Target, a DUF937 domain-containing protein from Xanthomonadaceae: MNSNLESLAQQLSTHGNAPVPPEARQQVEQIVQQAPPQALSAGLQDAFNSDQTPPFAQMVGQLFGHANEQQKSGILGALLGGLGGASHPVVQQAGIDPNAPARATPQQVEQIAQQAQQQNPGIVGQMSQFYAQHPTLVKSLGGMALAVMLGRMHGSTRH

Starting minibinder: SKEIERKIRQAIYLYILLQRLIRRIKKEIKKSNDKEDIELAYFLERMKHIIKEILKYLIKKANN

Backbone model:
Amino acid sequence: MNSNLESLAQQLSTHGNAPVPPEARQQVEQIVQQAPPQALSAGLQDAFNSDQTPPFAQMVGQLFGHANEQQKSGILGALLGGLGGASHPVVQQAGIDPNAPARATPQQVEQIAQQAQQQNPGIVGQMSQFYAQHPTLVKSLGGMALAVMLGRMHGSTRH
Amino acid sequence: SKEIERKIRQAIYLYILLQRLIRRIKKEIKKSNDKEDIELAYFLERMKHIIKEILKYLIKKANN
């Protein structure tokens, strides 16, 4: 079971810039696409609470920044729903037009997520469930970003 | 089933791969503090947490 993993690990340890195996990218995309929503939700919630990842609000901003226009509307709608609606004062304070969610910046969304986290202790779980119901968003960020960024690491040497 | 066992093997493979890539990238971050490497580490950590929970689900399903 682990022979392919041992070979890959040896490549990464020995040569430093070993290429990403082509099947790994596709396997990440497949496993996320086929995963049940409750497993995706649990994994996202674990990541949002980890000290090895950015705080919840920063990650929501990053995910928003990589989203298409329809996905941006969904993300912002879920956050504002967790605050009790688009009339919450933070919307004006952050400078967001709730009728034009695609114009919001990742930084503005981070501000709203920070306020939501302060005012709604359940927001991390609610947002994890939202993303789990949109596995294409999670798959896109995980699979394609992994392949692009690992190719960058393999093609780039740091001194 | 054989399909569940194949998915379990895939999840284990991906988990270990992600863990080793994170260690490698964190070494590069210590040298350069490069913002793009930090962002890559965050994406890899996120995916590792997701794969771990998928694996736990698949193992539980296989025992039923």

All structures and effects described here were predicted by modelling and, though plausible, have not been checked by experiment.

## Mutant 1

H49K and E53H altered the binder's second helix. His49 had hydrogen-bonded to target Asp46 and Ser50, while Glu53 lay against target Ala42 and Gly43, close to Asp46.

Predicted binding was improved, and this mutant became the template. Lys49 hydrogen-bonded to target Gln52, and His53 to Asp46. Replacing an acid beside another acid probably relieved repulsion, although neither change was tested alone.

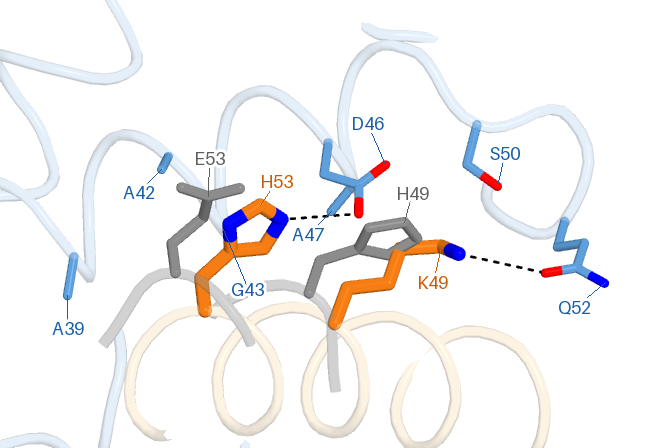
H49K and E53H near target Asp46, Ser50 and Gln52, with old side chains gray, new ones orange and target residues blue. Each close-up shows one of several predicted models, with close polar atoms joined by dashes; the text goes by what most predictions agree on, which may be fewer bonds.

## Mutant 2

Y42F removed the hydroxyl from a binder tyrosine lying on the target's Gln52, Thr53 and Pro54 loop. L55K replaced a leucine touching target Leu5.

The pair was predicted to be tolerated, without benefit, so the template stayed. Phe42 kept only Pro54, and Lys55 found no stable partner. New first-helix contacts with target Leu8 and Leu12 may have compensated.

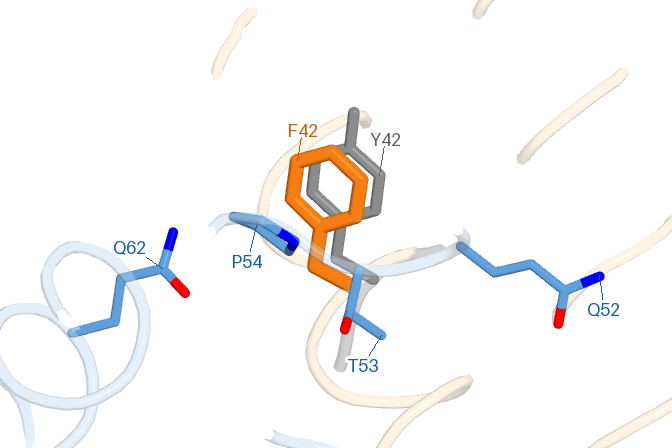
Y42F beside target Gln52, Thr53 and Pro54.

## Mutant 3

Y42R alone exchanged the same ring, resting on target Gln52, Thr53 and Pro54, for a flexible, positive side chain.

This was expected to reduce affinity and was not kept. Arg42 held Thr53 and Pro54, but both it and binder Lys49 lost Gln52, and binder Asp37 lost its salt bridge to target Arg158. These losses may explain the decline.

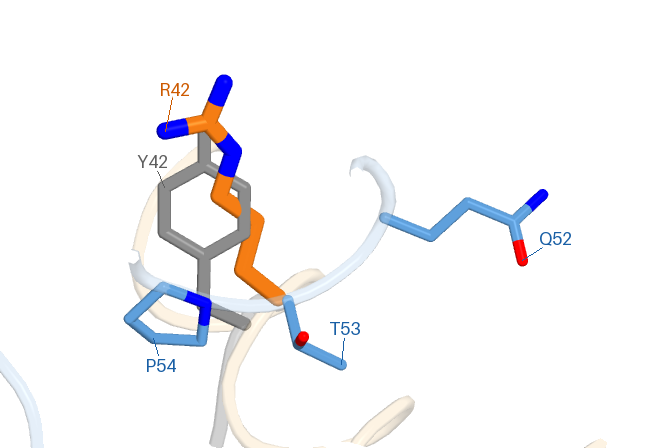
Y42R against target Gln52, Thr53 and Pro54.

## Mutant 4

L17W enlarged a first-helix residue that grazed target Pro21 and Ala24. E39K reversed the charge of a second-helix residue with little contact to target Gln62.

Predicted binding was sharply reduced, and the mutant was dropped. No reliable complex emerged, leaving crowding by tryptophan and the charge reversal both possible causes.

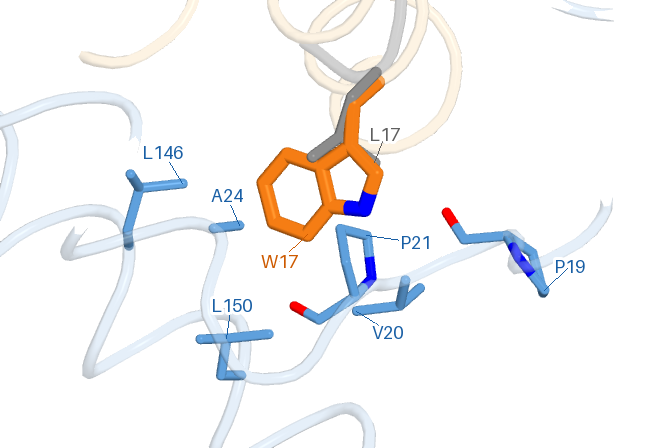
L17W near target Val20, Pro21 and Ala24.

## Mutant 5

R24M and E45Q neutralized binder residues lying against target Met153 and Gln52, respectively.

Predicted binding was essentially unchanged, and the template was retained. Each replacement kept the same partner, suggesting that these contacts needed little from charge.

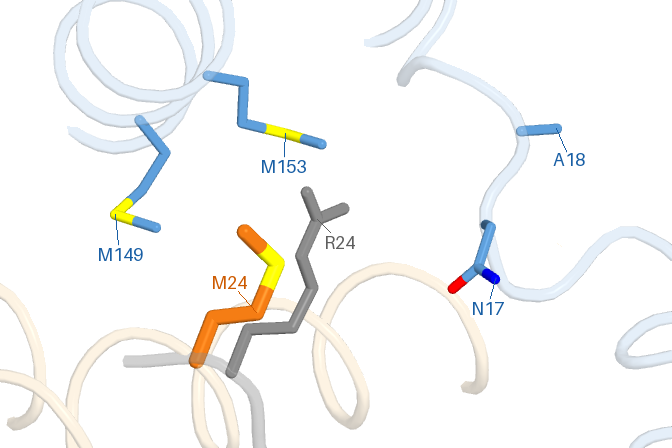
R24M beside target Met149 and Met153.

## Mutant 6

R23K shortened a binder arginine that hydrogen-bonded to target Ser13 and touched Thr14. I50A trimmed an isoleucine seated on target Gly43 and Leu44.

Together they were expected to hurt badly and were discarded. The model could not place the binder with confidence. Glycine lets a neighboring helix approach closely, and alanine may have left that space unfilled, though R23K could also have contributed.

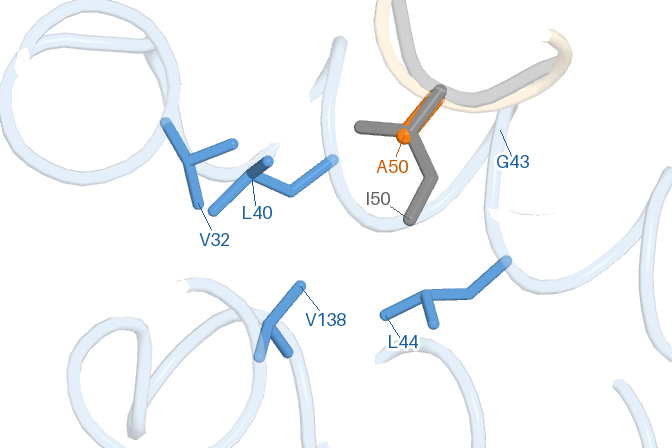
I50A, laid onto the earlier design's pose, near target Leu40, Gly43 and Leu44.

## Mutant 7

L44F and I59Y put aromatic rings where the binder had touched target Met149 and Met1, respectively.

Both were predicted to be tolerated, with no clear gain, and neither was kept. Phe44 spread onto target Ala145 and Leu146, while Tyr59 stayed on Met1. Loss of the binder's salt bridge to target Arg158 may have offset the extra packing.

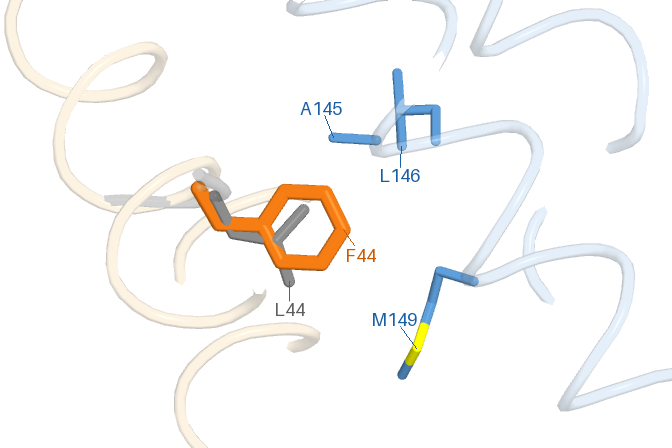
L44F against target Ala145, Leu146 and Met149.

## Mutant 8

Q10Y replaced a binder glutamine that brushed target Gln27, Gln30 and Ile31. L40W enlarged a leucine nestled against target Ala145, Val148 and Met149.

The combination was predicted to be severely damaging, so the template stood. No dependable binding position was found. Tryptophan may have been too bulky for a site that leucine already filled, but the tyrosine's role remained unknown.

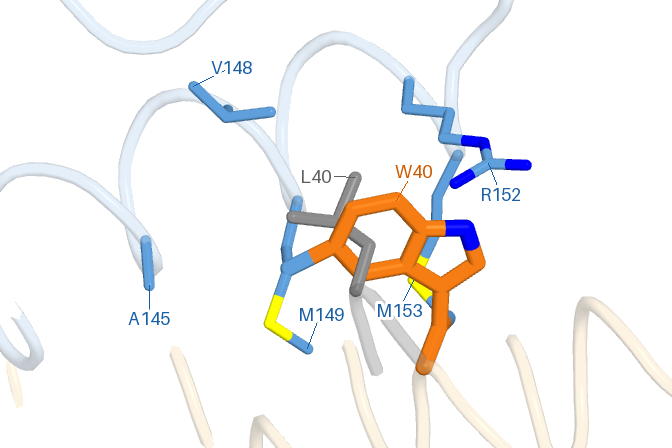
L40W beside target Ala145, Val148 and Met149.

## Mutant 9

F43M and L44H changed adjacent binder residues that rested on target Ala145 and Met149, respectively.

The pair was expected to enhance affinity and entered the template. Met43 reached target Leu141 as well as Ala145, and His44 settled on Ala145. Flexible methionine perhaps followed this helix surface better than a rigid ring, although the credit could not be divided.

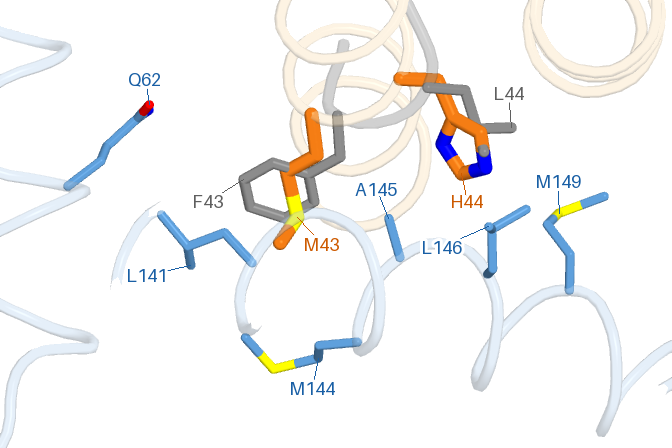
F43M and L44H near target Leu141, Ala145 and Met149.

## Mutant 10

I16F enlarged the binder residue touching target Leu12. L40M replaced the branched side chain on target Ala145, Val148 and Met149 with an unbranched one.

Predicted binding was reduced, and the changes were rejected. Phe16 traded Leu12 for target Ala9, while Met40 left Ala145 and reached target Arg152. Either shift could have loosened the hydrophobic fit.

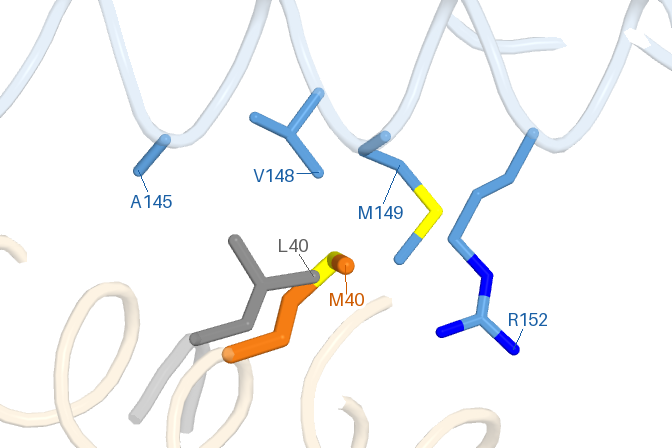
L40M near target Ala145, Val148, Met149 and Arg152.

## Mutant 11

L17Y and I25F introduced rings into the binder's first helix, where leucine had met target Pro21 and isoleucine had met target Met149.

A large loss of affinity was predicted, and the template was kept. The complex could not be modelled reliably. Together with L17W, this suggested limited room at position 17, though each ring had come with another change.

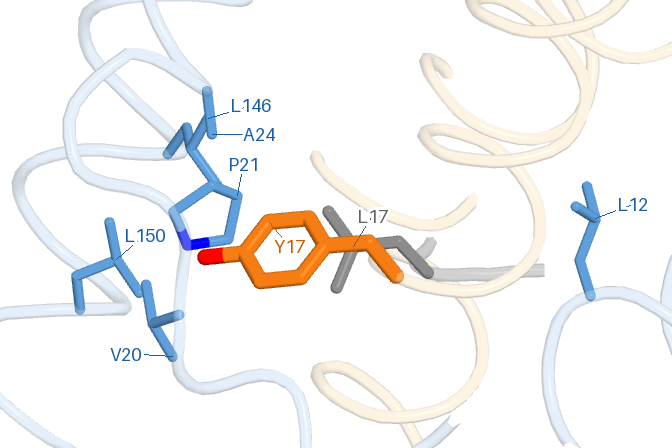
L17Y near target Leu12, Val20 and Pro21.

## Mutant 12

I16V shortened the binder's contact with target Leu12. M43F restored phenylalanine where methionine lay on target Leu141 and Ala145.

This mutant was expected to reduce affinity and was set aside. Val16 kept Leu12 and added target Ala9, whereas Phe43 exchanged Leu141 for target Gln62. That again pointed to methionine's reach as useful, without ruling out a cost from valine.

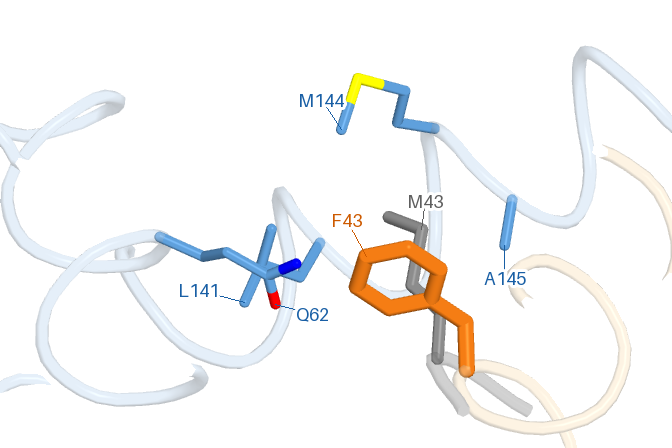
M43F among target Gln62, Leu141 and Ala145.

## Mutant 13

E39Q alone removed the charge from a binder glutamate that now hydrogen-bonded to target Gln62.

The change was expected to hurt and was not adopted. Gln39 kept the bond, so the contacts offered no explanation. A charged acceptor may make a stronger bond, or the negative charge may have mattered more broadly.

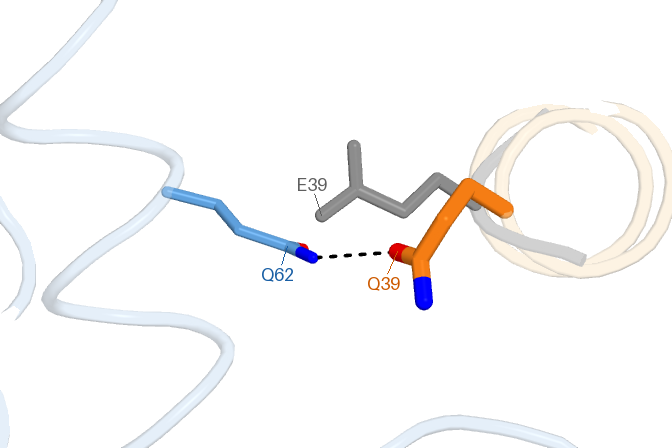
E39Q beside target Gln62.

## Mutant 14

I54M straightened a branched binder side chain that fitted against target Ile31 and Ala35.

Even alone, it was predicted to be highly damaging, and isoleucine was retained. The model gave no trustworthy pose. Because both residues are hydrophobic and similar in size, this site probably depended on isoleucine's compact shape.

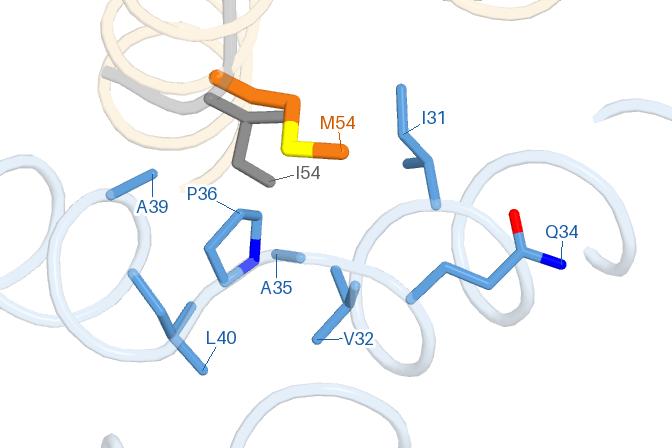
I54M near target Ile31, Ala35 and Leu40.

## Mutant 15

R46F replaced a binder arginine lying on target Ala47 and Met59. L58Y replaced a leucine with no lasting target contact.

These changes were expected to help, and both joined the template. Phe46 kept the arginine's partners and added target Leu44 and Phe48, while Tyr58 reached target Pro36. A ring likely suited that nonpolar patch better than a charge, and tyrosine packs well on proline; either could have driven the gain. Meanwhile, binder Tyr42 lost target Thr53, and binder Met47 lost target Val28 and Val32.

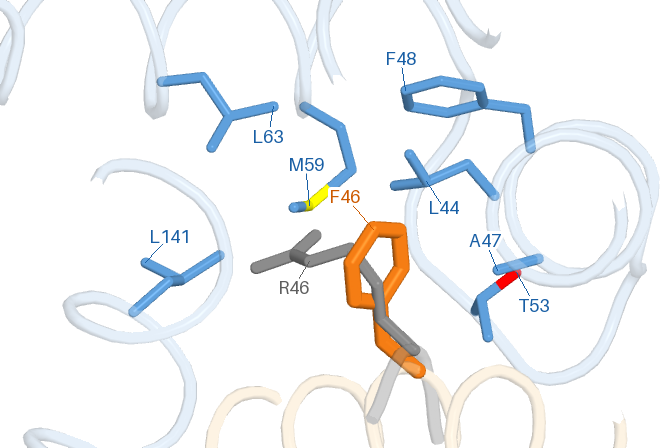
R46F among target Leu44, Ala47, Phe48 and Met59.

## Mutant 16

A11L enlarged a binder alanine that only skimmed target Ile31. K56Y replaced a lysine lacking a consistent partner.

Predicted binding stayed about level, as did the choice of template. Leu11 packed against Ile31, but binder Leu14 lost that contact, suggesting a simple exchange. Tyr56 met target Met1, Asn2 and Leu5, at a chain end perhaps too mobile to offer much.

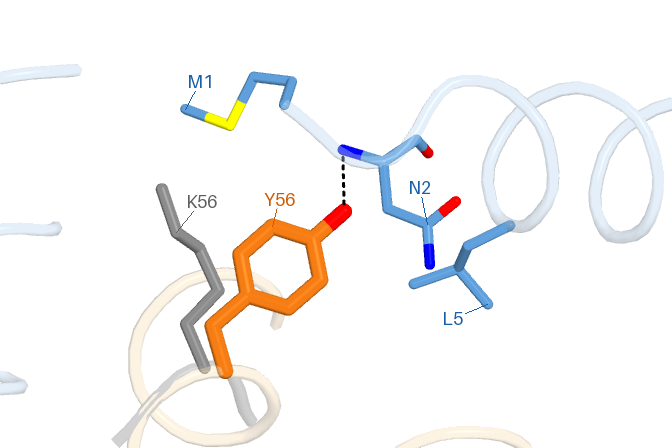
K56Y beside target Met1, Asn2 and Leu5.

## Mutant 17

Y42R was tried again, on a template where binder Tyr42 touched only target Pro54.

This time it was predicted to be advantageous and was carried forward. Arg42 contacted target Thr53 and Pro54. Binder Lys49 gave up target Gln52 for a salt bridge with Asp46, and binder Glu39 hydrogen-bonded to target Gln58. After the changes at positions 43, 44, 46 and 58, tyrosine apparently had less to lose, which may explain the reversal from mutant 3.

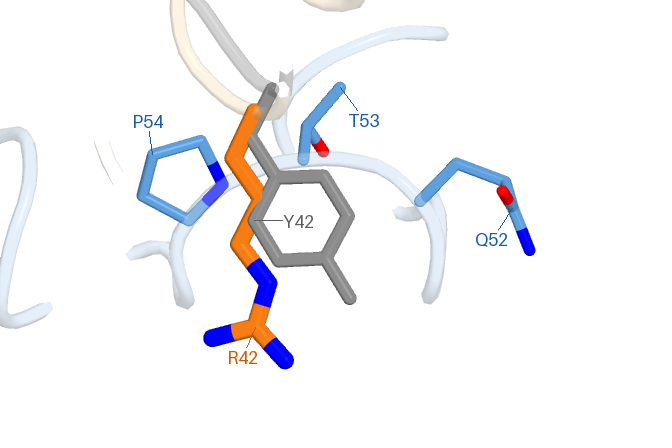
Y42R beside target Gln52, Thr53 and Pro54.

## Mutant 18

I4L and K60R were conservative changes near the binder's ends, where neither residue steadily touched the target.

Predicted binding was effectively unchanged, and neither was adopted. The replacements also stayed clear of the target, which likely accounted for the result.

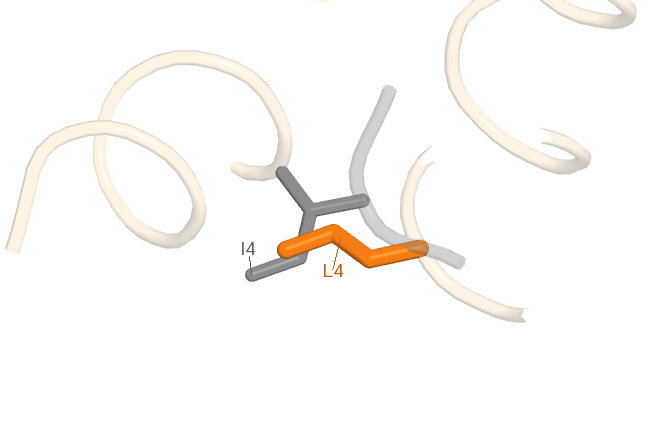
I4L, with no target residue close enough to draw.

## Mutant 19

R24Q and E45V removed charges from binder residues resting on target Met153 and Gln52, respectively.

They were predicted to be tolerated but brought no advantage, leaving the template in place. Gln24 lost its contact, while Val45 kept Gln52 and added target Thr53. As in mutant 5, both positions appeared permissive.

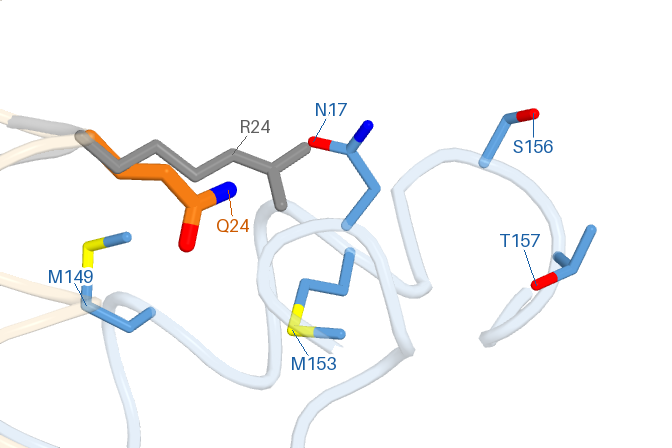
R24Q near target Asn17, Met149 and Met153.

## What the predictions favored

The best design was mutant 17, which carried Y42R, F43M, L44H, R46F, H49K, E53H and L58Y. Its predicted binding was greatly improved over the start, and its interface was modelled with confidence.

Final minibinder: SKEIERKIRQAIYLYILLQRLIRRIKKEIKKSNDKEDIELARMHEFMKKIIKHILKYYIKKANN

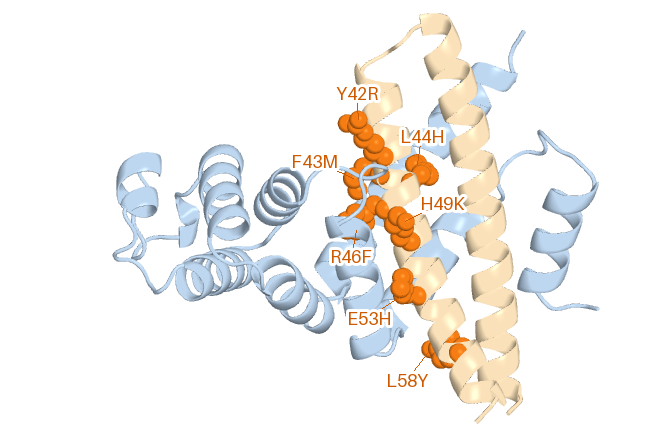
The final complex, with the target pale blue, the binder pale orange and side chains that differ from the start as orange spheres.

The predictions favored closely fitted hydrophobic side chains along the binder's second helix: Leu40 on target Ala145, Val148 and Met149, Met43 reaching Leu141, Phe46 on Phe48 and Met59, Ile50 over Gly43 and Leu44, and Ile54 on Ile31 and Ala35. Binder His44 and Tyr58 accompanied gains, while first-helix Leu14 and Leu17 covered target Ile31 and Val20, respectively.

Among polar positions, they favored binder Lys49 and His53 facing target Asp46, an acid at position 39, and Arg42 only once the other changes were in place. Binder positions 4, 24, 45 and 60 were forgiving.

The clearest changes to avoid were methionine at binder position 54 and glutamine at 39, each unfavorable alone. Paired changes also argued, less firmly, against large rings at 17 and 40, alanine at 50, and an acid facing target Asp46.